# Side-chain requirements of a minibinder for a Bacteroidota thioredoxin family protein

The site on this thioredoxin family protein from Bacteroidota posed a mixed chemical problem. Aromatic and aliphatic side chains lay among charged residues and loops with polar backbone groups, so a binder had to cover hydrophobic surface without leaving buried polar atoms unpaired.

Target sequence: MRYLFILALFVSLQSFASDSTKLYNLSANVKKDIATALSKAKKEGKHVLIQVGGNWCIWCYRFHDFVEKDTALNRIENESYVVYHLNYSKENKNLEALKSFGFPQRFGFPVFVILDANGNRLHTQDSSLLEEGKGYNAQKVKSFFEAWSPAALNEKNYKE

Starting binder, a helical miniprotein of 69 residues: QPAFGGNYARYLERLRENRPLYLAALALLDRVGASLETVDRFAAELALLFDDPSVSDEEMMELQERYEQ

In silico complex, binder last:
Amino acid sequence: MRYLFILALFVSLQSFASDSTKLYNLSANVKKDIATALSKAKKEGKHVLIQVGGNWCIWCYRFHDFVEKDTALNRIENESYVVYHLNYSKENKNLEALKSFGFPQRFGFPVFVILDANGNRLHTQDSSLLEEGKGYNAQKVKSFFEAWSPAALNEKNYKE
Amino acid sequence: QPAFGGNYARYLERLRENRPLYLAALALLDRVGASLETVDRFAAELALLFDDPSVSDEEMMELQERYEQ
Repeated sequence: MRYLFILALFVSLQSFASDSTKLYNLSANVKKDIATALSKAKKEGKHVLIQVGGNWCIWCYRFHDFVEKDTALNRIENESYVVYHLNYSKENKNLEALKSFGFPQRFGFPVFVILDANGNRLHTQDSSLLEEGKGYNAQKVKSFFEAWSPAALNEKNYKE
Repeated sequence: QPAFGGNYARYLERLRENRPLYLAALALLDRVGASLETVDRFAAELALLFDDPSVSDEEMMELQERYEQ
């Protein structure tokens, strides 16, 4: 009985840690996941931020960590966007989905595609324009998040 | 070419198959001021290893990190 309790605890901890370490799901149904993201974006008054890359991509993880560790950037991202990580890897290159977004992979990885809540493509962002040294520039990332937010495209903010 | 054990034609074929990955490698190494030779070696190594099922994601990340040194 003592070994069964230890094994169960170990499996629980390992399962929980495994779920938290990967940004990209190699076997995801992209069409279904985008539909879910659009539904959530519509309910919450947000846009969709598609992050194209893979679990092999160091700059994809650097972007994730940079935003997660910066309280202001994390808040802006969460308030304005539903984030979706779209996998591009040797196992699954998702070429039909990427074609539908205008071949964003031509910019390298990560590359960001912004959709409105109706699924219209608003922007494709080359992530190299947001970089500084071996990381990202907080003001450039902040400006990128703000420029494509629902608030930035609300006509009431541009009235005479 | 010396970095690839004389299989240059296969190296060029892998580059064409992984063009977005090669462009990402060029952009990464150019930002850190790497020489064109270093960029070419990294892009070629990355293209050869990207589709290799024996190479893990962690090994691919380590490769990217190594070329930033």

All structures and binding effects described here were computed, and none has been tested by experiment. Each design made substitutions in the binder and was compared with the baseline, meaning the best design up to that point.

## 1. Val55Ala

Val55Ala left predicted binding about the same and was not kept. This binder residue, in the loop before helix 4, hydrogen-bonded to target Lys90 through its backbone, which alanine could do as readily as valine. Elsewhere, binder Leu28 lost contact with target Trp59, and binder Asp51 lost its salt bridge to target Lys93.

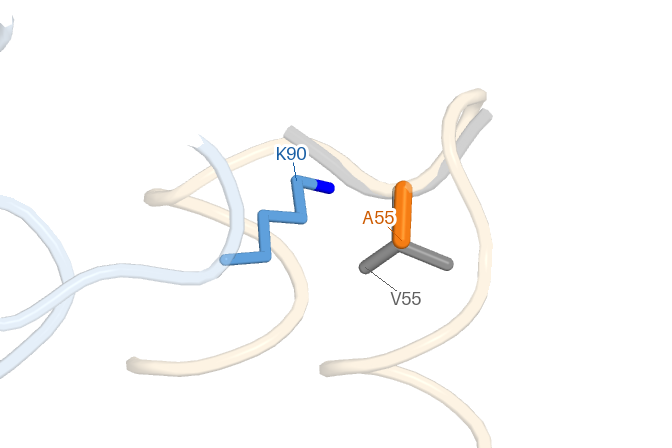
Val55Ala beside target Lys90, with the old side chain in gray, the new one in orange and the target in blue. In every panel, a dashed line is a polar contact in that particular model; some don't hold up in repeat predictions, and the text doesn't count them.

## 2. Leu28Tyr/Arg31Lys

The predicted effect of Leu28Tyr/Arg31Lys was neutral, so the baseline stood. Both helix 2 replacements took over their predecessors' roles: tyrosine lay against target Trp59, and lysine preserved the salt bridge to target Glu131.

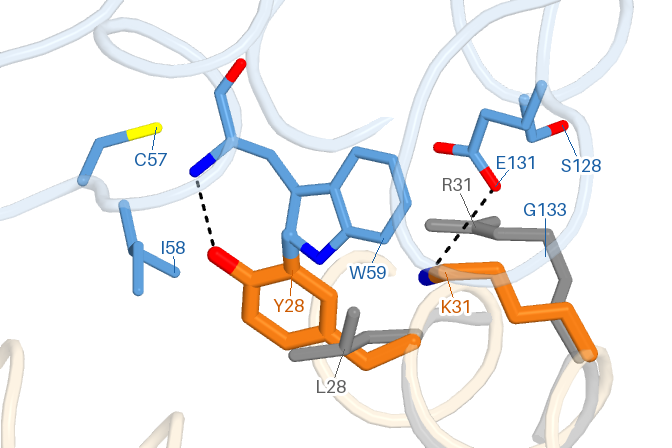
Leu28Tyr/Arg31Lys with target residues including Trp59, Ser128 and Glu131.

## 3. Pro20Leu/Asp57Gln

Pro20Leu/Asp57Gln was predicted to weaken binding and was set aside. In the baseline, Pro20 of binder helix 2 rested on target Gln105 and Phe109, while Asp57 of helix 4 paired with target Lys22 and touched Asn55 and Trp56. The variant could not be placed reliably on the target. Losing either the compact ring or the negative charge may have been responsible.

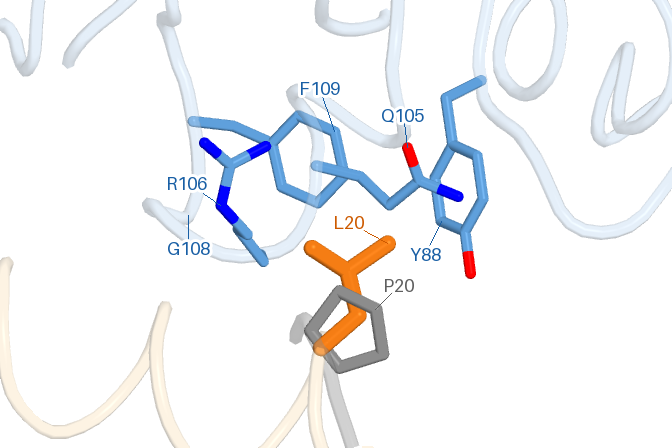
Pro20Leu laid onto the earlier design's pose, near target Tyr88, Gln105 and Phe109.

## 4. Phe50Asp

Phe50Asp was expected to reduce affinity and was not adopted. The phenylalanine, on binder helix 3, had nestled against target Trp56, Tyr88, Ser89 and Lys90. Aspartate gave no dependable binding geometry, probably because a small, strongly hydrated carboxylate cannot replace a ring among aromatic neighbors.

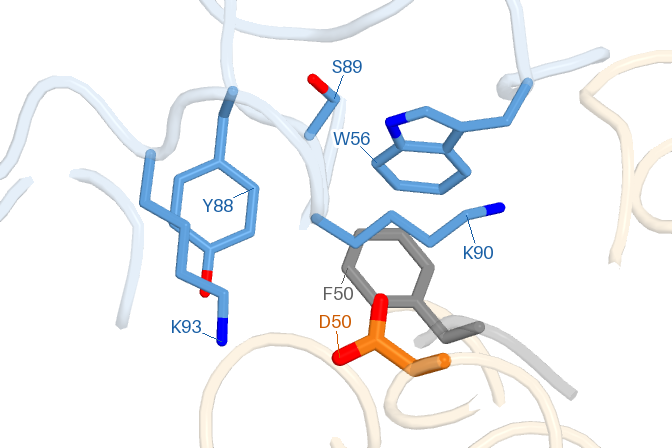
Phe50Asp amid target Trp56, Tyr88, Ser89, Lys90 and Lys93.

## 5. Leu21Phe

With Leu21Phe, predicted affinity was essentially unchanged, and leucine stayed. Either side chain reached from binder helix 2 to target Trp56, so an aromatic ring apparently added little here, although binder Phe50 gained a contact with target Lys93.

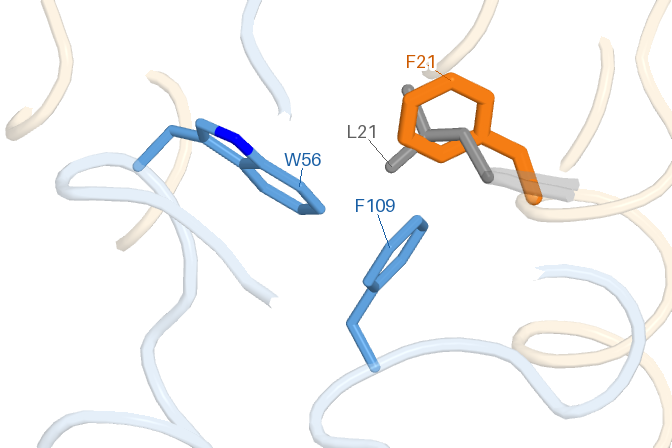
Leu21Phe next to target Trp56 and Phe109.

## 6. Glu65Phe/Glu68Val

Glu65Phe/Glu68Val had a negative predicted effect and was dropped. On binder helix 4, Glu65 had leaned on target Ile58, while Glu68 hydrogen-bonded to target Trp59 and formed a salt bridge with target Arg62. Valine can make neither polar interaction, a plausible cause, but the variant's placement was uncertain and the substitutions were not separated.

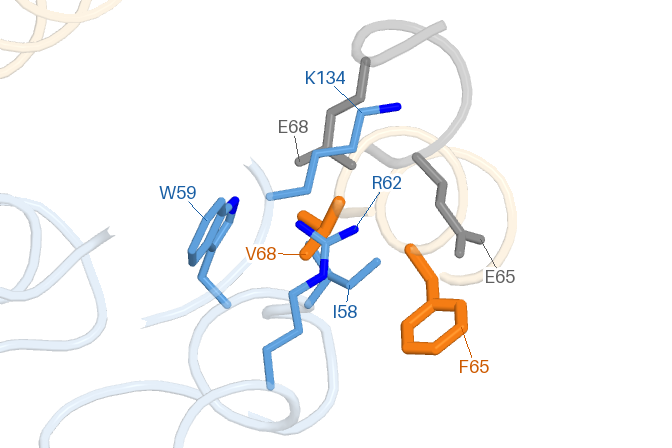
Glu65Phe/Glu68Val laid onto the earlier design's pose, with target Ile58, Trp59, Arg62 and Lys134.

## 7. Phe50Leu

Phe50Leu was predicted to weaken binding, leaving the starting design as the baseline. No convincing bound arrangement emerged. Taken with the aspartate result, this suggested that hydrophobicity alone was insufficient, and that the surface around target Trp56 and Tyr88 suited a broad, flat ring.

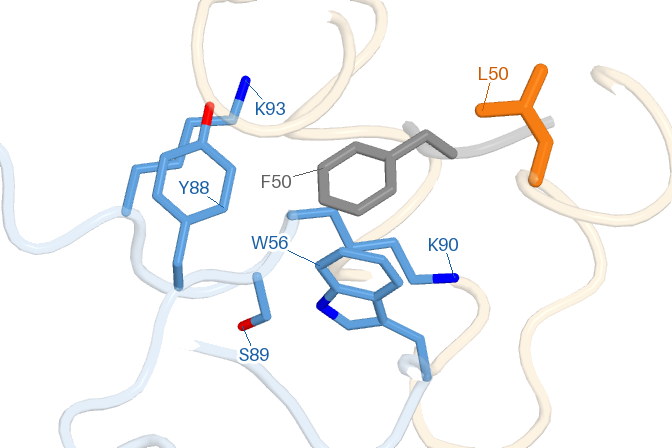
Phe50Leu laid onto the earlier design's pose, near target Trp56, Tyr88 and Lys90.

## 8. Ala24Gln/Ala27Lys

Ala24Gln/Ala27Lys was expected to enhance affinity and became the baseline. On binder helix 2, Ala24 had only grazed target Gly108 and Phe109, and Ala27 had no consistent partner. The new glutamine lay against target Trp56 and Phe109 and hydrogen-bonded to the latter's backbone. The lysine formed a salt bridge with target Asp126, hydrogen-bonded to target Ser127 and the Pro110 backbone, and touched Ser128.

Nearby, binder Arg31 exchanged target Glu131 for the backbone of target Gly133. The longer side chains probably helped by reaching polar groups that alanine could not, though neither could be credited alone.

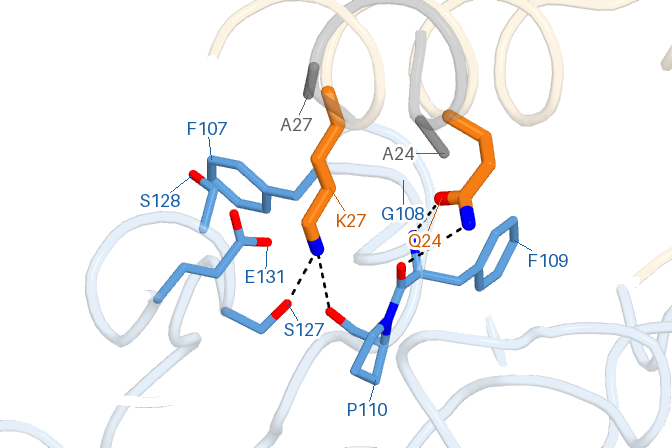
Ala24Gln/Ala27Lys with target residues including Phe109, Pro110, Ser127 and Ser128.

## 9. Gln24Ala/Lys27Glu

The predicted effect of Gln24Ala/Lys27Glu was negative, so glutamine and lysine were retained. Alanine gave up the contacts with target Trp56 and Phe109, and glutamate put a negative charge close to target Asp126. Lost contact and repulsion could both have contributed, and the return of binder Arg31 to target Glu131 did not compensate.

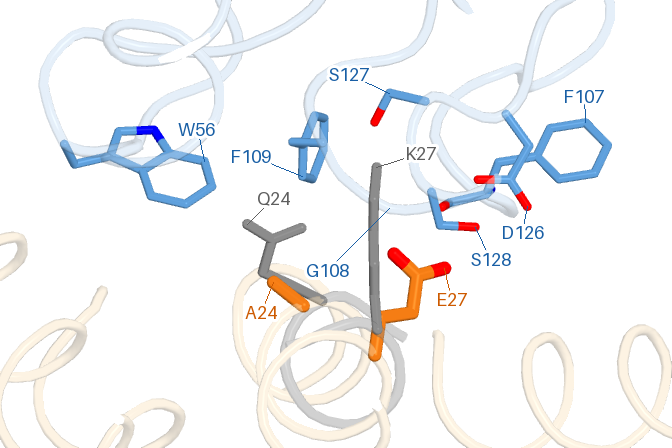
Gln24Ala/Lys27Glu facing target Trp56, Phe109, Asp126 and Ser127.

## 10. Arg31Met

Arg31Met made no appreciable difference to predicted binding and was not carried forward. Arginine had touched target Trp59 and hydrogen-bonded to the Gly133 backbone, but sat near the like charge of target Arg62. Methionine packed against target Trp59, Gly133 and Lys134. Relief of repulsion may have balanced the lost hydrogen bonding, which included the bond from binder Glu68 to target Trp59.

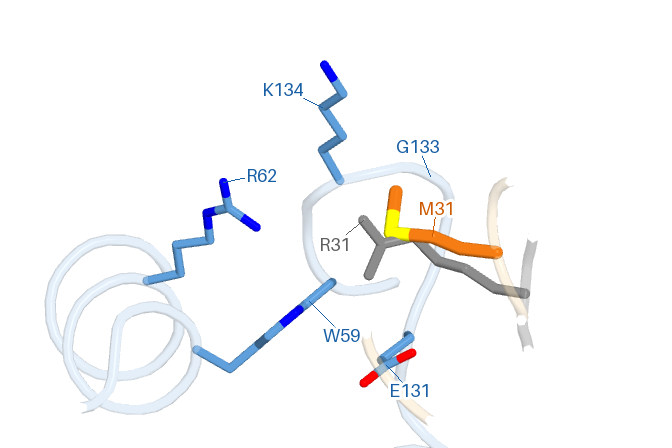
Arg31Met among target Trp59, Arg62, Glu131, Gly133 and Lys134.

## 11. Phe50Leu/Glu65Arg

Phe50Leu/Glu65Arg was expected to reduce affinity sharply and was discarded. The complex could not be modeled with confidence. Leucine again removed the ring beside target Trp56 and Tyr88, while arginine reversed the charge next to target Ile58. The drop exceeded that for Phe50Leu alone, but the baseline also differed, leaving arginine's share uncertain.

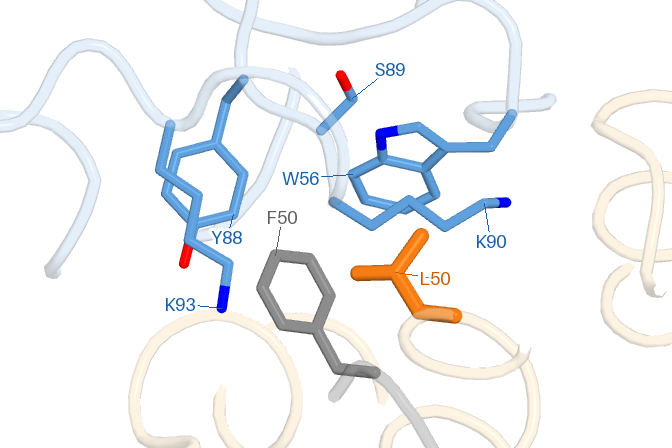
Phe50Leu with target Trp56, Tyr88, Ser89, Lys90 and Lys93.

## 12. Gln24Trp

Predicted affinity held level with Gln24Trp, and glutamine remained. Tryptophan kept the packing against target Trp56 and Phe109 and the hydrogen bond to the Phe109 backbone, and also reached target Gly108. Both side chains combine length with an NH donor, which may explain their equivalence.

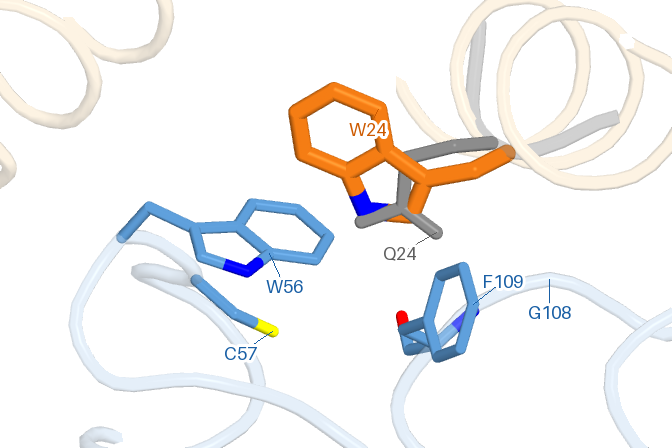
Gln24Trp beside target Trp56, Cys57, Gly108 and Phe109.

## 13. Val55Ala

Val55Ala, now made alongside binder Gln24 and Lys27, was predicted to strengthen binding greatly and gave the new baseline. Its backbone hydrogen bond to target Lys90 persisted. Elsewhere, binder Lys27 traded target Ser127 and Ser128 for Gly108, binder Arg31 regained its salt bridge to target Glu131, and binder Leu21 drew away from target Trp56.

These shifts did not explain so large a gain. Because the same substitution was neutral in design 1, its value appeared to depend on the rest of the binder.

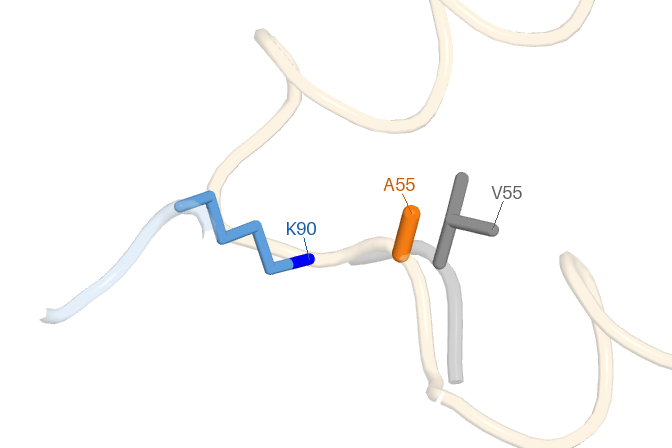
Val55Ala next to target Lys90.

## 14. Gln64Leu

Gln64Leu had a strongly negative predicted effect and was rejected. From binder helix 4, glutamine had both touched target Ile58 and hydrogen-bonded to the backbone of target Trp56. The variant had no trustworthy placement. Leucine is similar in size but lacks the amide, so it may have left that backbone without a polar partner.

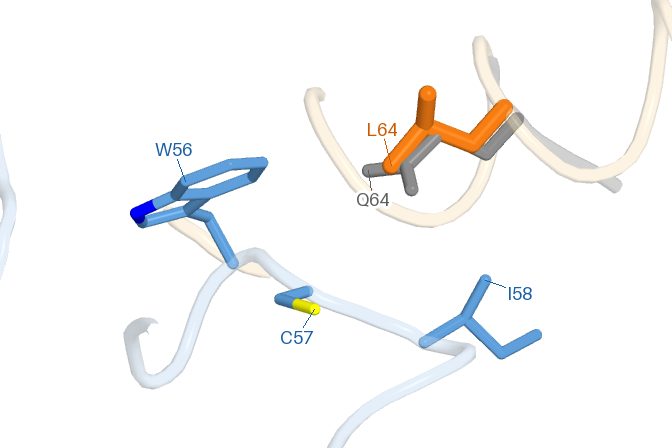
Gln64Leu alongside target Trp56, Cys57 and Ile58.

## 15. Leu21Val/Leu49Val

Leu21Val/Leu49Val was predicted to weaken binding substantially, and both leucines stayed. Binder position 21 lost a marginal contact with target Trp56, while position 49, on helix 3, still only brushed target Lys90. Binder Lys27 switched hydrogen-bond partners, but the contacts offered no clear explanation. Valine is β-branched and less suited to helices, so the cost may have arisen within the binder's fold.

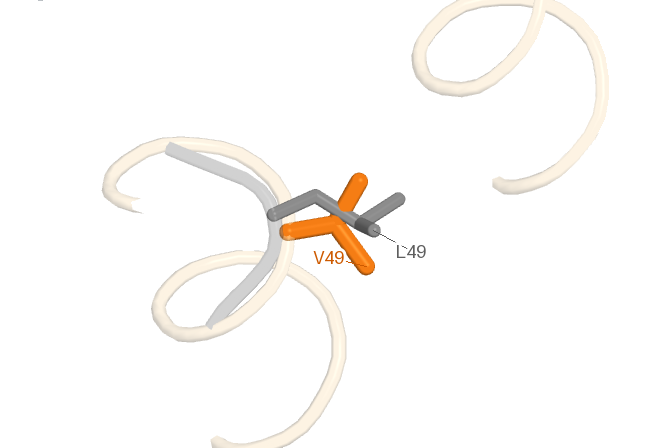
Leu49Val, with no target residue close enough to be drawn.

## 16. Leu23Ala

The predicted effect of Leu23Ala was positive, and it joined the baseline. Leucine on binder helix 2 had lain against target Arg106, whereas alanine met target Phe107. Binder Met60 also gained contact with target Lys90. The smaller side chain may have let the binder settle more comfortably onto the site.

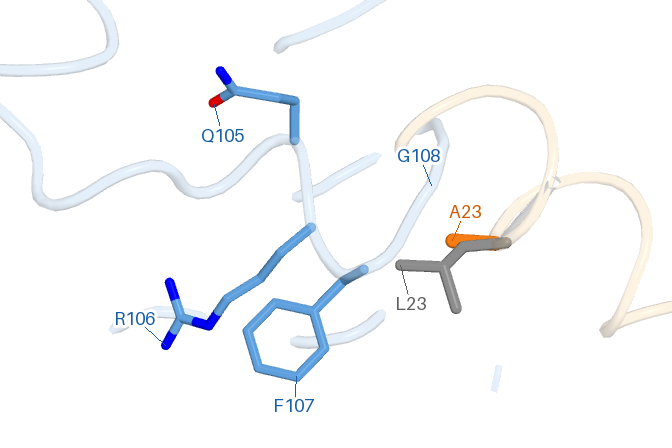
Leu23Ala near target Gln105, Arg106, Phe107 and Gly108.

## 17. Glu68Asp

Glu68Asp was expected to leave affinity much as it was and was not kept. Though shorter, aspartate preserved the hydrogen bond and packing with target Trp59 and the salt bridge to target Arg62. The carboxylate seemed to matter more than the length of its tether.

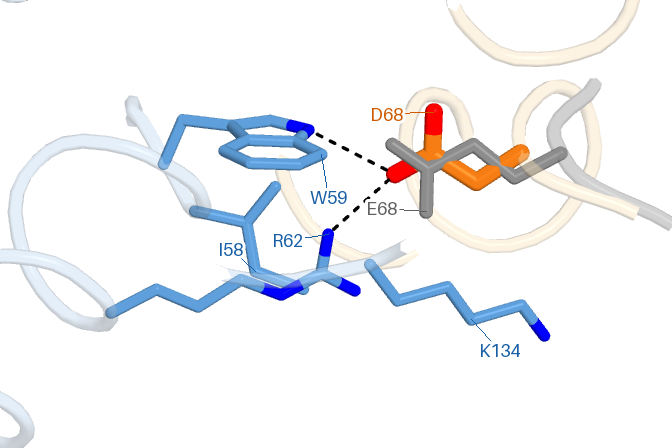
Glu68Asp with target Ile58, Trp59, Arg62 and Lys134.

## 18. Glu13Arg/Met60Ile

Glu13Arg/Met60Ile was neutral for predicted binding, so the baseline held. Position 13, on binder helix 1, made no lasting target contact with either charge. Isoleucine on helix 4 kept methionine's contact with target Trp56 but lost that with target Lys90, which therefore appeared dispensable.

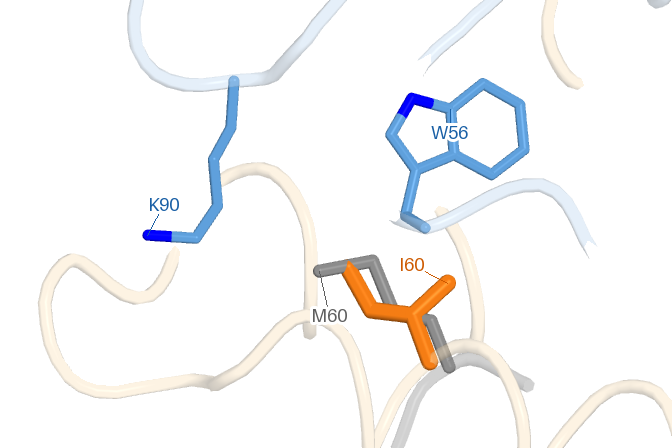
Met60Ile beside target Trp56 and Lys90.

## 19. Pro20Leu/Met60Val

Pro20Leu/Met60Val was expected to reduce affinity markedly and was not adopted. Leucine retained proline's contacts with target Tyr88 and Gln105 but lost Phe109, and valine kept target Trp56 but lost Lys90. Packing also disappeared between binder Ala23 and target Phe107, and between binder Glu68 and target Trp59. Design 18 had tolerated losing the Lys90 contact, making Pro20Leu the likelier cause, although it was never tried alone.

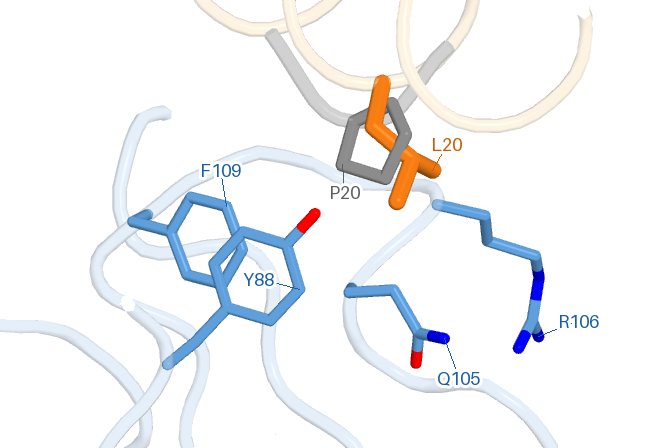
Pro20Leu among target Tyr88, Gln105, Arg106 and Phe109.

## The resulting binder and what the target favored

Design 16 was the best overall, carrying Leu23Ala/Ala24Gln/Ala27Lys/Val55Ala relative to the start. It was predicted to bind far more strongly than the starting design, and its interface was modeled with confidence.

Final sequence: QPAFGGNYARYLERLRENRPLYAQALKLLDRVGASLETVDRFAAELALLFDDPSASDEEMMELQERYEQ

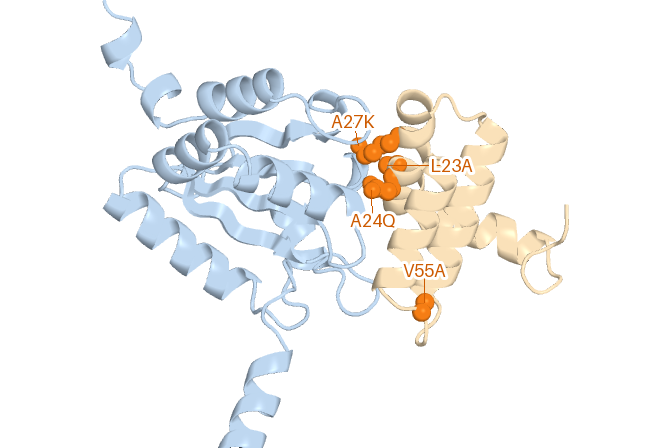
The whole final complex, with the target in pale blue, the binder in pale orange and the side chains that differ from the start as orange spheres.

The predictions favored hydrophobic cover for the target's aromatic surface. The clearest preference was for phenylalanine at binder position 50, against target Trp56 and Tyr88. Binder Pro20 covered target Phe109, and binder Met60 and Met61 flanked target Trp56, though Met61 was never varied.

They also favored polar side chains that reached specific partners: glutamine or tryptophan at binder position 24 for the target Phe109 backbone, lysine at 27 for target Asp126, glutamine at 64 beside target Trp56 and Ile58, and either acid at 68 for target Trp59 and Arg62. Alanine was preferred at 23, and at 55 once Gln24 and Lys27 were present. Binder positions 28 and 31 tolerated the alternatives tried.

The predictions argued against aspartate or leucine at binder position 50 and leucine at 64. On the less direct evidence of paired substitutions, they also discouraged leucine at 20, an acid at 27, valines at 21 and 49, and hydrophobic replacements for the glutamates at 65 and 68.